# Mutating a nanobody against a Dabb family protein

The starting design was a 125-residue nanobody (VHH) with all three CDRs set against a Dabb family protein from Microbacteriaceae. Every structure and binding verdict here comes from prediction, with nothing measured.

Target sequence (possibly one domain of the protein): MLKHIVTWKMNGETAADRAQQAGEVAAALRGMEGKIPQLKHLEVHVNELDGYDNWDVALITEFADADALAEYVVHPAHQEVVSIVKARSAGRAGVDATV

Starting nanobody, numbered sequentially rather than by an antibody scheme: QVQLQESGGGLVQPGGSLRLSCAASGLTSFLSLIGWFRQAPGKEREFVAMILSRGSLTDYADSVKGRFTISRDNGKNTVYLQMDSLKPEDTAVYYCAARELGPWDDYRDEDYDSWGQGTQVTVSS

Computed backbone of the complex, before any changes:
Amino acid sequence: MLKHIVTWKMNGETAADRAQQAGEVAAALRGMEGKIPQLKHLEVHVNELDGYDNWDVALITEFADADALAEYVVHPAHQEVVSIVKARSAGRAGVDATV
Amino acid sequence: QVQLQESGGGLVQPGGSLRLSCAASGLTSFLSLIGWFRQAPGKEREFVAMILSRGSLTDYADSVKGRFTISRDNGKNTVYLQMDSLKPEDTAVYYCAARELGPWDDYRDEDYDSWGQGTQVTVSS
């Protein structure tokens, strides 16, 4: 299985704005559940502890292989989420690894 | 640094077939779009077909659906356009184009970054 792990930093000007954005992004990501056949595991977390320069949202997903990840990337349900995240993101960091 | 080289163009009679090839090099992204566009004299360049570098996604212009088939050779970074049931209105210079996709890109955008020199297809009696 290929793990696709992504974190995002929200671009809001205040901590309250960034918390609201994180909730909106998390809801959009969770909304992909059941819509993308290649997406074998979906886990979304919003950061809970301040003071460590933590990023705001984490996504943990699993796919059969890199071709399955490619199908996910271009899937309409994922593309809809990309536009929501892009509008709210100040940064993205990702790791792809086989487990 | 992406380079695209088209081949396989030529003269063919109506109802005939041609197979175009696009040899791609320098693609470094995990995921890329490779597409075919065409431009007839006095007309704007138009989309023909595209294929994703991984997985199974393809798309076609309505004017070529059912007649043209895009495919790729996984081992050689070569994309093919099989053109069947050719018509005079298919006469154009055909261009291969590529776009490397990042995490924020919408694959439906038509802004391709790299272009080949083109190959002429002429459909005439």
């Amino acid at each position: 299985m290929l793990k696709h792990i992504v974190t995002w930093k929200m671009n809001g000007e205040t901590a309250a704005d960034r918390a609201q954005q994180a909730g909106e992004v998390a809801a959009a990501l969770r909304g992909m559940e059941g819509k993308i056949p290649q997406l074998k595991h979906l886990e979304v977390h919003v950061n809970e502890l301040d003071g460590y320069d933590n990023w705001d949202v984490a996504l943990i997903t699993e796919f059969a292989d890199a071709d399955a990840l490619a199908e996910y990337v271009v899937h309409p349900a994922h593309q809809e989420v990309v536009s929501i995240v892009k509008a709210r993101s100040a940064g993205r960091a990702g790791v792809d690894a086989t487990v | 640094q992406v380079q695209l080289q088209e081949s396989g163009g030529g003269l063919v009679q109506p109802g005939g077939s041609l197979r175009l090839s696009c040899a791609a090099s320098g693609l470094t992204s995990f995921l890329s779009l490779i597409g075919w566009f065409r431009q007839a004299p006095g007309k704007e360049r138009e989309f023909v077909a595209m294929i994703l570098s991984r997985g199974s996604l393809t798309d076609y212009a309505d004017s070529v659906k059912g007649r043209f088939t895009i495919s790729r050779d996984n081992g050689k970074n070569t994309v093919y356009l099989q053109m069947d049931s050719l018509k005079p209105e298919d006469t154009a210079v055909y261009y291969c184009a590529a776009r490397e996709l990042g995490p924020w890109d919408d694959y439906r955008d038509e802004d391709y970054d790299s272009w080949g020199q083109g190959t002429q297809v002429t459909v005439s009696s």

In CDR1, F30 and L31 lay along a target helix, covering A66, L69, A70 and V73. In CDR2, L52 and L57 rested on target V74, and S56 hydrogen-bonded to target E71. In CDR3, P103 met target R92, W104 lay against target W8, V85, K86, S89 and R92, and Y107 covered target V74 and Q79.

Each mutant was built on and compared with the template, meaning the best design up to that point. Mutated positions always belong to the nanobody.

## G55→S + D105→Y

This CDR2 and CDR3 pair underperformed in silico and was dropped. Both positions had been peripheral. S55 and neighboring R54 now packed against target A70, and Y105 reached target V73, so the added contacts do not explain the loss.

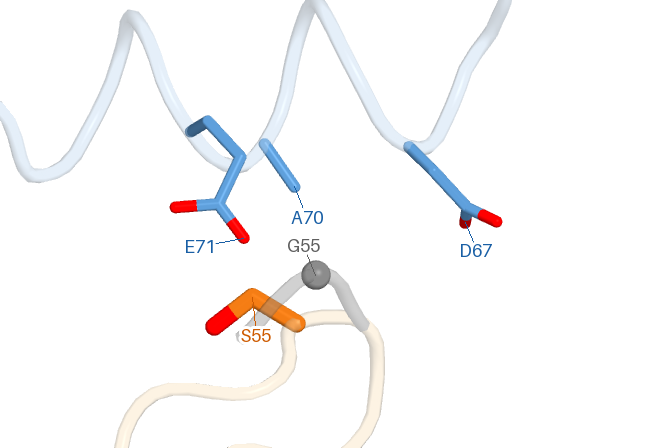
G55→S near target D67, A70 and E71, with the old side chain gray, the new one orange and target residues blue. Each close-up shows one of several predicted models, with close polar atoms joined by dashes; some don't hold up in repeat predictions, and the text doesn't count them.

## R54→F

Alone, this CDR2 mutation left expected affinity about the same and was not kept. Arginine had only grazed target A66, D67 and A70. The phenylalanine ring settled against A66 and D67, and the G55 backbone hydrogen-bonded to D67, with no net benefit.

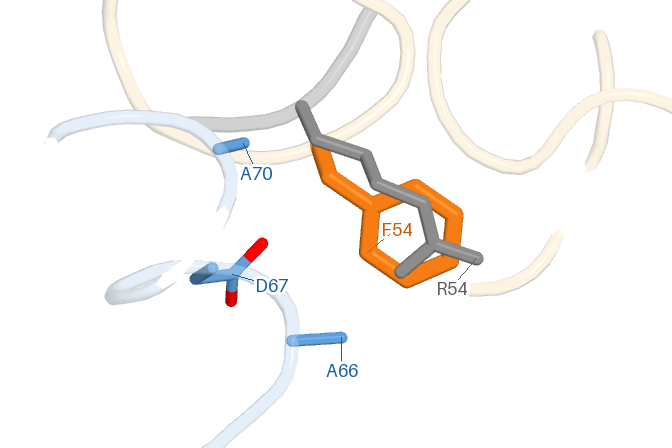
R54→F beside target A66, D67 and A70.

## L31→G + D105→H

These mutations were computed to be strongly unfavorable, and the mutant could not be placed reliably. Glycine removed the side chain covering target A70 and V73, a plausible cost, but histidine in place of the aspartate near target Q79 may also have contributed.

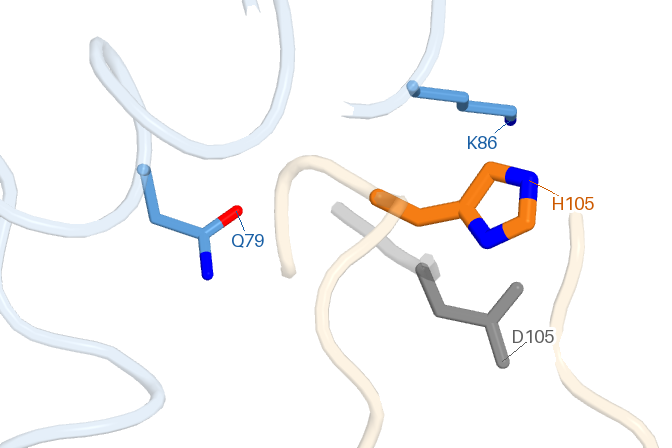
D105→H with target Q79 and K86.

## R54→F + R108→N

The pair performed about level with the template in silico and was set aside. F54 and G55 made the same contacts as in the single mutant, and L52 gained target A70. In CDR3, N108 lost arginine's faint contact with target Q79, apparently at little cost.

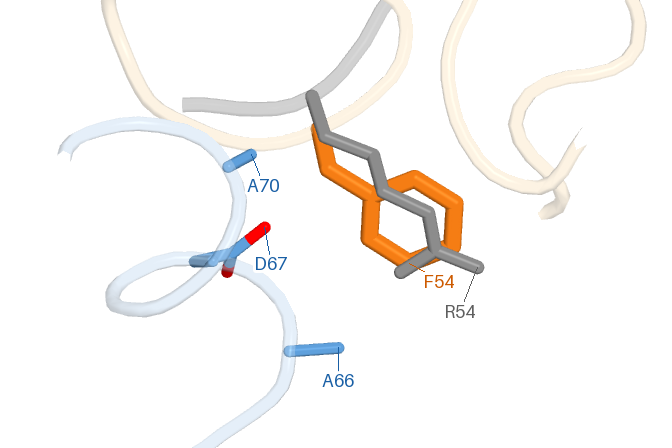
R54→F in the double mutant, with target A66, D67 and A70.

## F30→A + D105→T

A large drop in affinity was expected for this mutant, which had no dependable binding pose. Alanine removed the ring lying on target A66, L69 and A70, while threonine took away a charge and added branching near the CDR3 backbone. Their effects could not be separated.

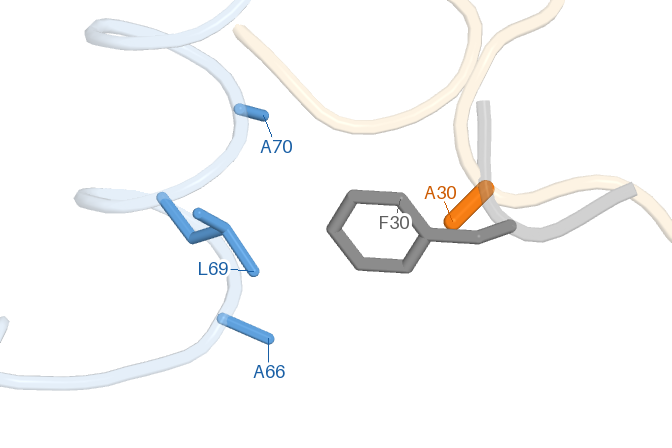
F30→A laid onto the earlier design's pose, with target A66, L69 and A70.

## L57→Y + D106→Y

The double tyrosine mutant underperformed badly in silico. L57 had rested on target V74, and D106 had skimmed target Q79. Either bulky, hydroxyl-bearing ring might have fitted poorly, but the predicted complex was too uncertain to tell.

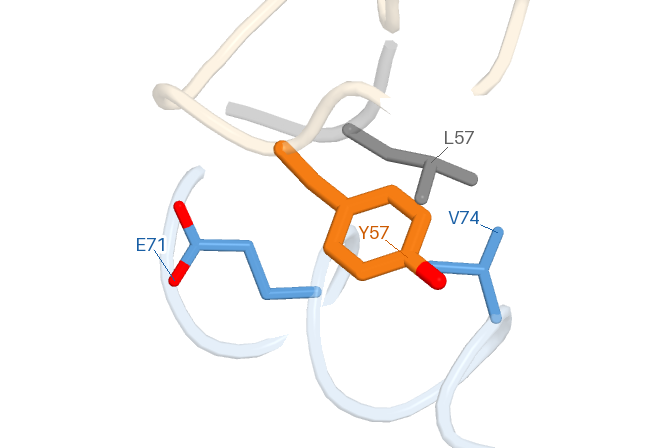
L57→Y near target E71 and V74.

## R54→W + Y107→R

This combination was computed to be highly unfavorable and gave no credible pose. Position 54 had already tolerated an aromatic ring, which casts some suspicion on the charged arginine replacing tyrosine over target V74 and Q79. Tryptophan's extra bulk could not be ruled out.

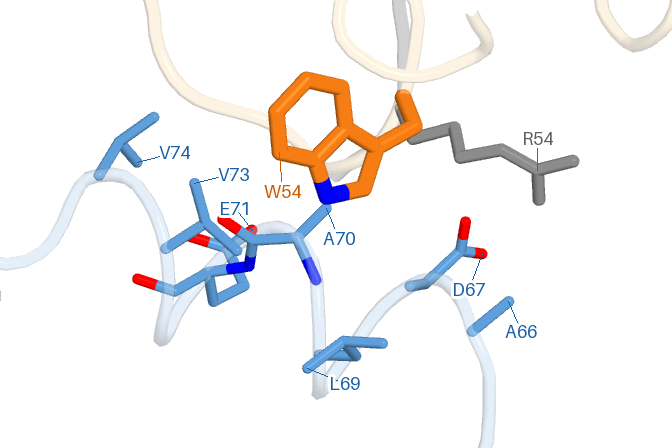
R54→W laid onto the earlier design's pose, with target A66, D67, L69, A70, E71, V73 and V74.

## R54→K + D106→Y

Together these were expected to reduce affinity sharply, and the binding mode was unresolved. Lysine preserved the positive charge near target D67. Tyrosine at 106, near target Q79, had now appeared in two heavy losses, making it the likelier cause, though it was never tested alone.

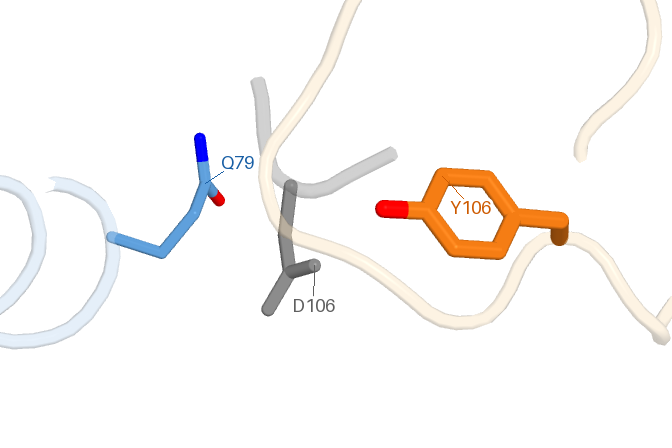
D106→Y laid onto the earlier design's pose, beside target Q79.

## F30→I + D105→A

In silico, this mutant fell far below the template and had no trustworthy pose. Isoleucine kept position 30 hydrophobic but changed the shape offered to target A66, L69 and A70. As with the other F30 mutant, D105 was replaced too, confounding the result.

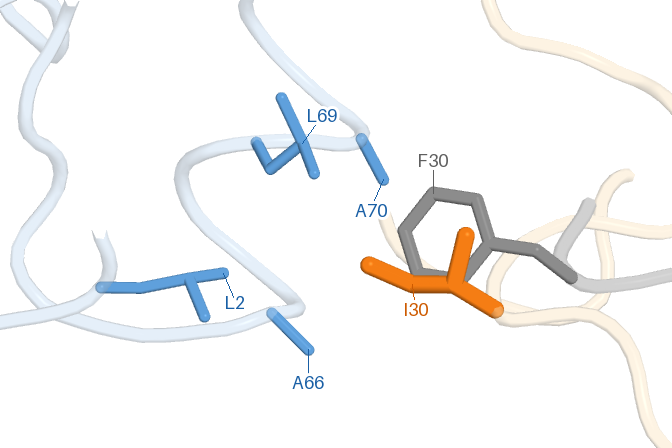
F30→I with target L2, A66, L69 and A70.

## F30→S + Y107→V

This pair outperformed the starting design in silico and became the template. S30 gave up phenylalanine's contacts, so the ring was evidently dispensable here. The smaller V107 still covered target V74 and Q79 and added a backbone hydrogen bond to Q79.

Other contacts shifted too. R54 formed a salt bridge with target D67, and P103 moved from target R92 to H4. W104 left target V85 and K86, hydrogen-bonded to H4, and sat among W8, L29, L59, H78, V81, V82 and R92. Better seating of CDR3 may explain the gain, although neither mutation was isolated.

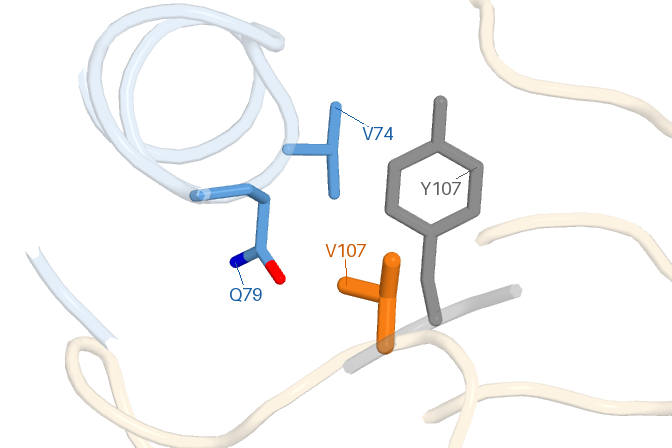
Y107→V against target V74 and Q79.

## W104→F

This single CDR3 mutation was computed to be very unfavorable, leaving no reliable pose. Phenylalanine is smaller than tryptophan and lacks its ring NH. It probably could neither fill the largely hydrophobic pocket around target W8, L29 and V82 nor replace the hydrogen bond to target H4.

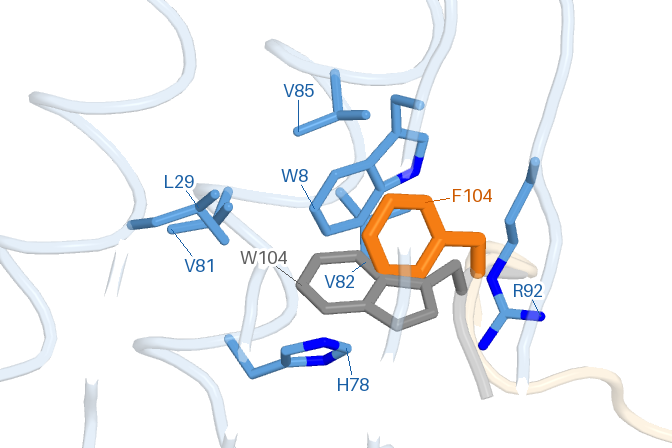
W104→F among target W8, L29, H78, V81, V82, V85 and R92.

## D105→L + D109→E

Changing these CDR3 aspartates was expected to reduce affinity greatly, and the mutant could not be positioned with confidence. D105 had made a backbone hydrogen bond to target Q79, while D109 only brushed target K86. Leucine was the more drastic change and may have unsettled the loop.

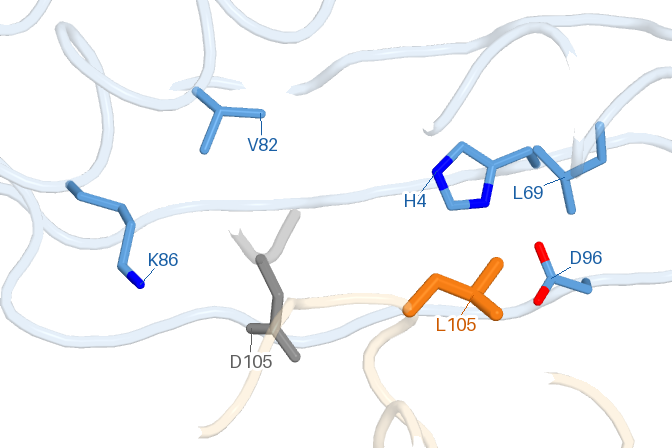
D105→L laid onto the earlier design's pose, with target H4, L69, V82, K86 and D96.

## L57→F

Phenylalanine at this CDR2 position was computed to be favorable and was carried forward. It touched the same target residue as leucine, V74, perhaps covering it more fully with its flat ring. The earlier loss with tyrosine here may therefore have come from its hydroxyl or the accompanying D106→Y.

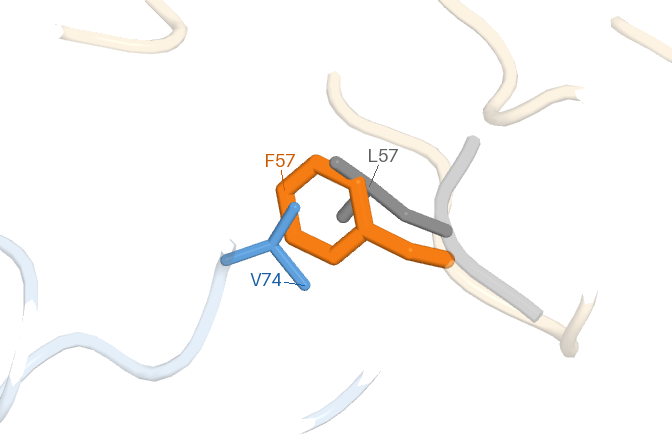
L57→F against target V74.

## D106→M + Y112→F

These CDR3 mutations were expected to enhance affinity, and both joined the template. D106 had hovered near target Q79, V82 and K86, whereas the flexible, nonpolar methionine packed against V82 and S83. Position 112 stayed clear of the target, so M106 is the likelier contributor, though an indirect effect of F112 remains possible.

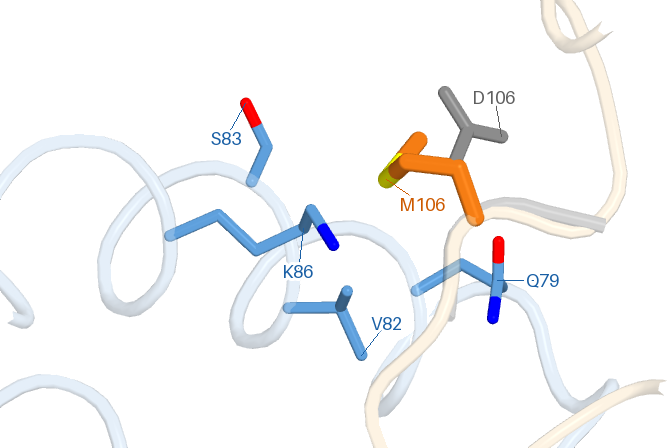
D106→M with target Q79, V82, S83 and K86.

## L31→F + F57→L

This mutant underperformed by a wide margin in silico. F31 kept target A70 but traded V73 for L69, suggesting that leucine fitted that part of the helix better. L57 still touched target V74, but restoring it undid an earlier gain, so both mutations may have cost something.

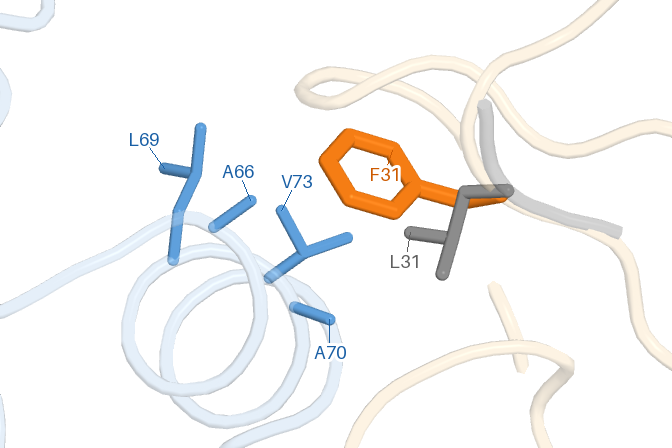
L31→F with target A66, L69, A70 and V73.

## L52→M + W104→Q

The computed effect of this pair was strongly unfavorable. M52 kept target A70 and V74 and added E71. Q104 hydrogen-bonded to target W8 and R92 but lost the H4 bond and most of tryptophan's packing. P103 gained target R92, while M106 lost S83. The new polar bonds probably could not make up for an underfilled pocket.

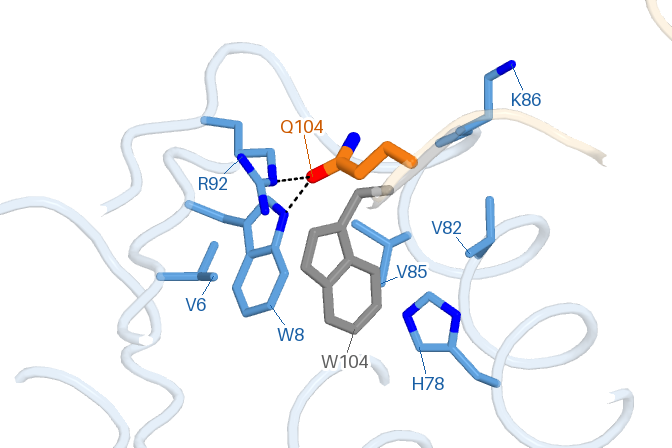
W104→Q among target V6, W8, H78, V82, V85, K86 and R92.

## G55→E + V107→P

Affinity was expected to fall steeply with these mutations, and no convincing pose emerged. Glutamate put a negative charge near target D67 and E71. Proline restricts the backbone and has no amide hydrogen, which could have disrupted the bond V107 made to target Q79. Either might have been enough.

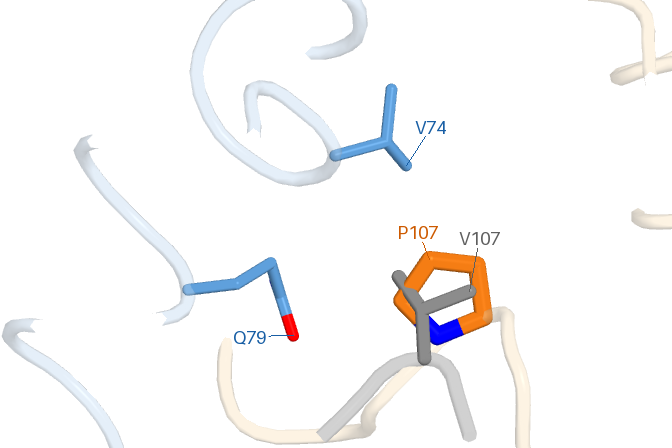
V107→P near target V74 and Q79.

## S30→Y + S32→Y

Two tyrosines in CDR1 outperformed the template in silico and were kept. Neither serine had held the target. Y30 packed against target A66 and L69 and hydrogen-bonded to the backbone of A66 and A70, combining a ring with a polar anchor. Y32 made no lasting contact, so any contribution from it was presumably indirect.

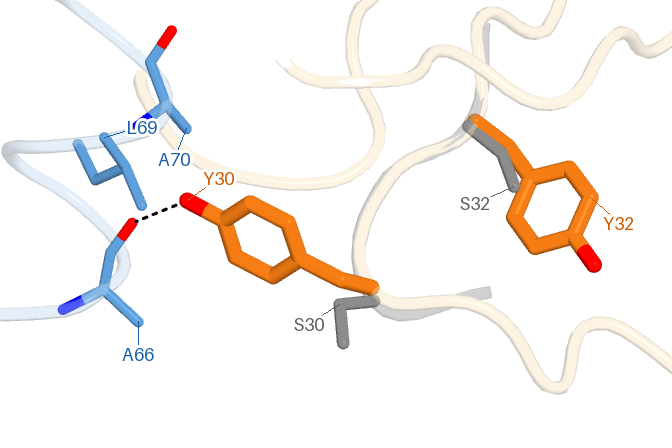
S30→Y + S32→Y with target A66, L69 and A70.

## Y30→F + W104→F

This double mutation was computed to be highly unfavorable. F30 kept the packing but lost tyrosine's hydrogen bonds. F104 had a defined position this time, gaining target V85 and K86, with a backbone hydrogen bond to K86, while P103 gained target R92. However, F104 lost target H4, L29, L59 and V81. Its earlier result alone suggests that it caused much of the drop.

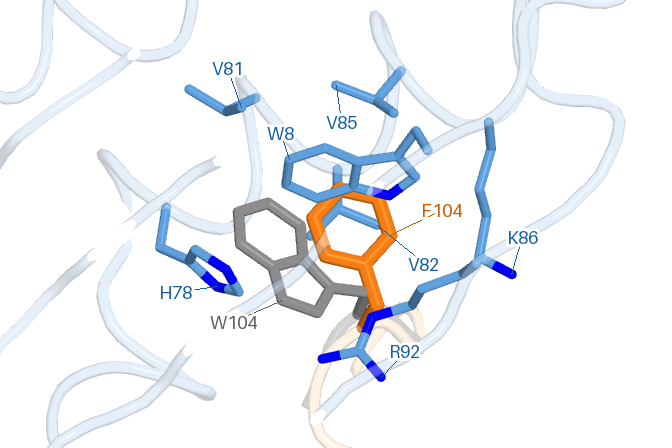
W104→F in the double mutant, with target W8, H78, V81, V82, V85, K86 and R92.

## The resulting design

The best design overall was the S30→Y + S32→Y mutant. Relative to the start, it carried F30→Y + S32→Y + L57→F + D106→M + Y107→V + Y112→F. It far outperformed the starting design in silico, with a confidently predicted interface.

Final sequence: QVQLQESGGGLVQPGGSLRLSCAASGLTSYLYLIGWFRQAPGKEREFVAMILSRGSFTDYADSVKGRFTISRDNGKNTVYLQMDSLKPEDTAVYYCAARELGPWDMVRDEDFDSWGQGTQVTVSS

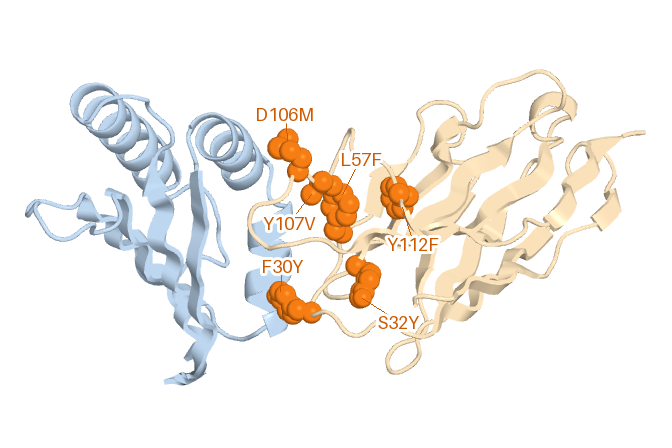
The final complex, with the target pale blue, the nanobody pale orange and side chains that differ from the start as orange spheres.

## What this target wants from a binder

Most clearly, the predictions favor tryptophan at nanobody position 104, filling the pocket around target W8, L29, L59, H78, V81, V82 and R92 and hydrogen-bonding to H4. Nearby, they favor a flexible hydrophobe at 106 against target V82 and S83, and a compact valine at 107 with its backbone bonded to target Q79. D105 formed a salt bridge with target K86 in the final model, and every mutant replacing it did worse, though always with a second mutation.

Along the target helix from A66 to V74, the predictions favor nonpolar cover from L31, L52, F57 and L101, with a tyrosine at 30 that also bonds to the target backbone. R54 and S56 supplied polar partners for target D67 and E71, although position 54 tolerated phenylalanine on the starting template.

The predictions argue against phenylalanine at 104. From paired mutations only, they also discourage glutamine at 104, tyrosine at 106, arginine or proline at 107, glycine or phenylalanine at 31, and glutamate at 55.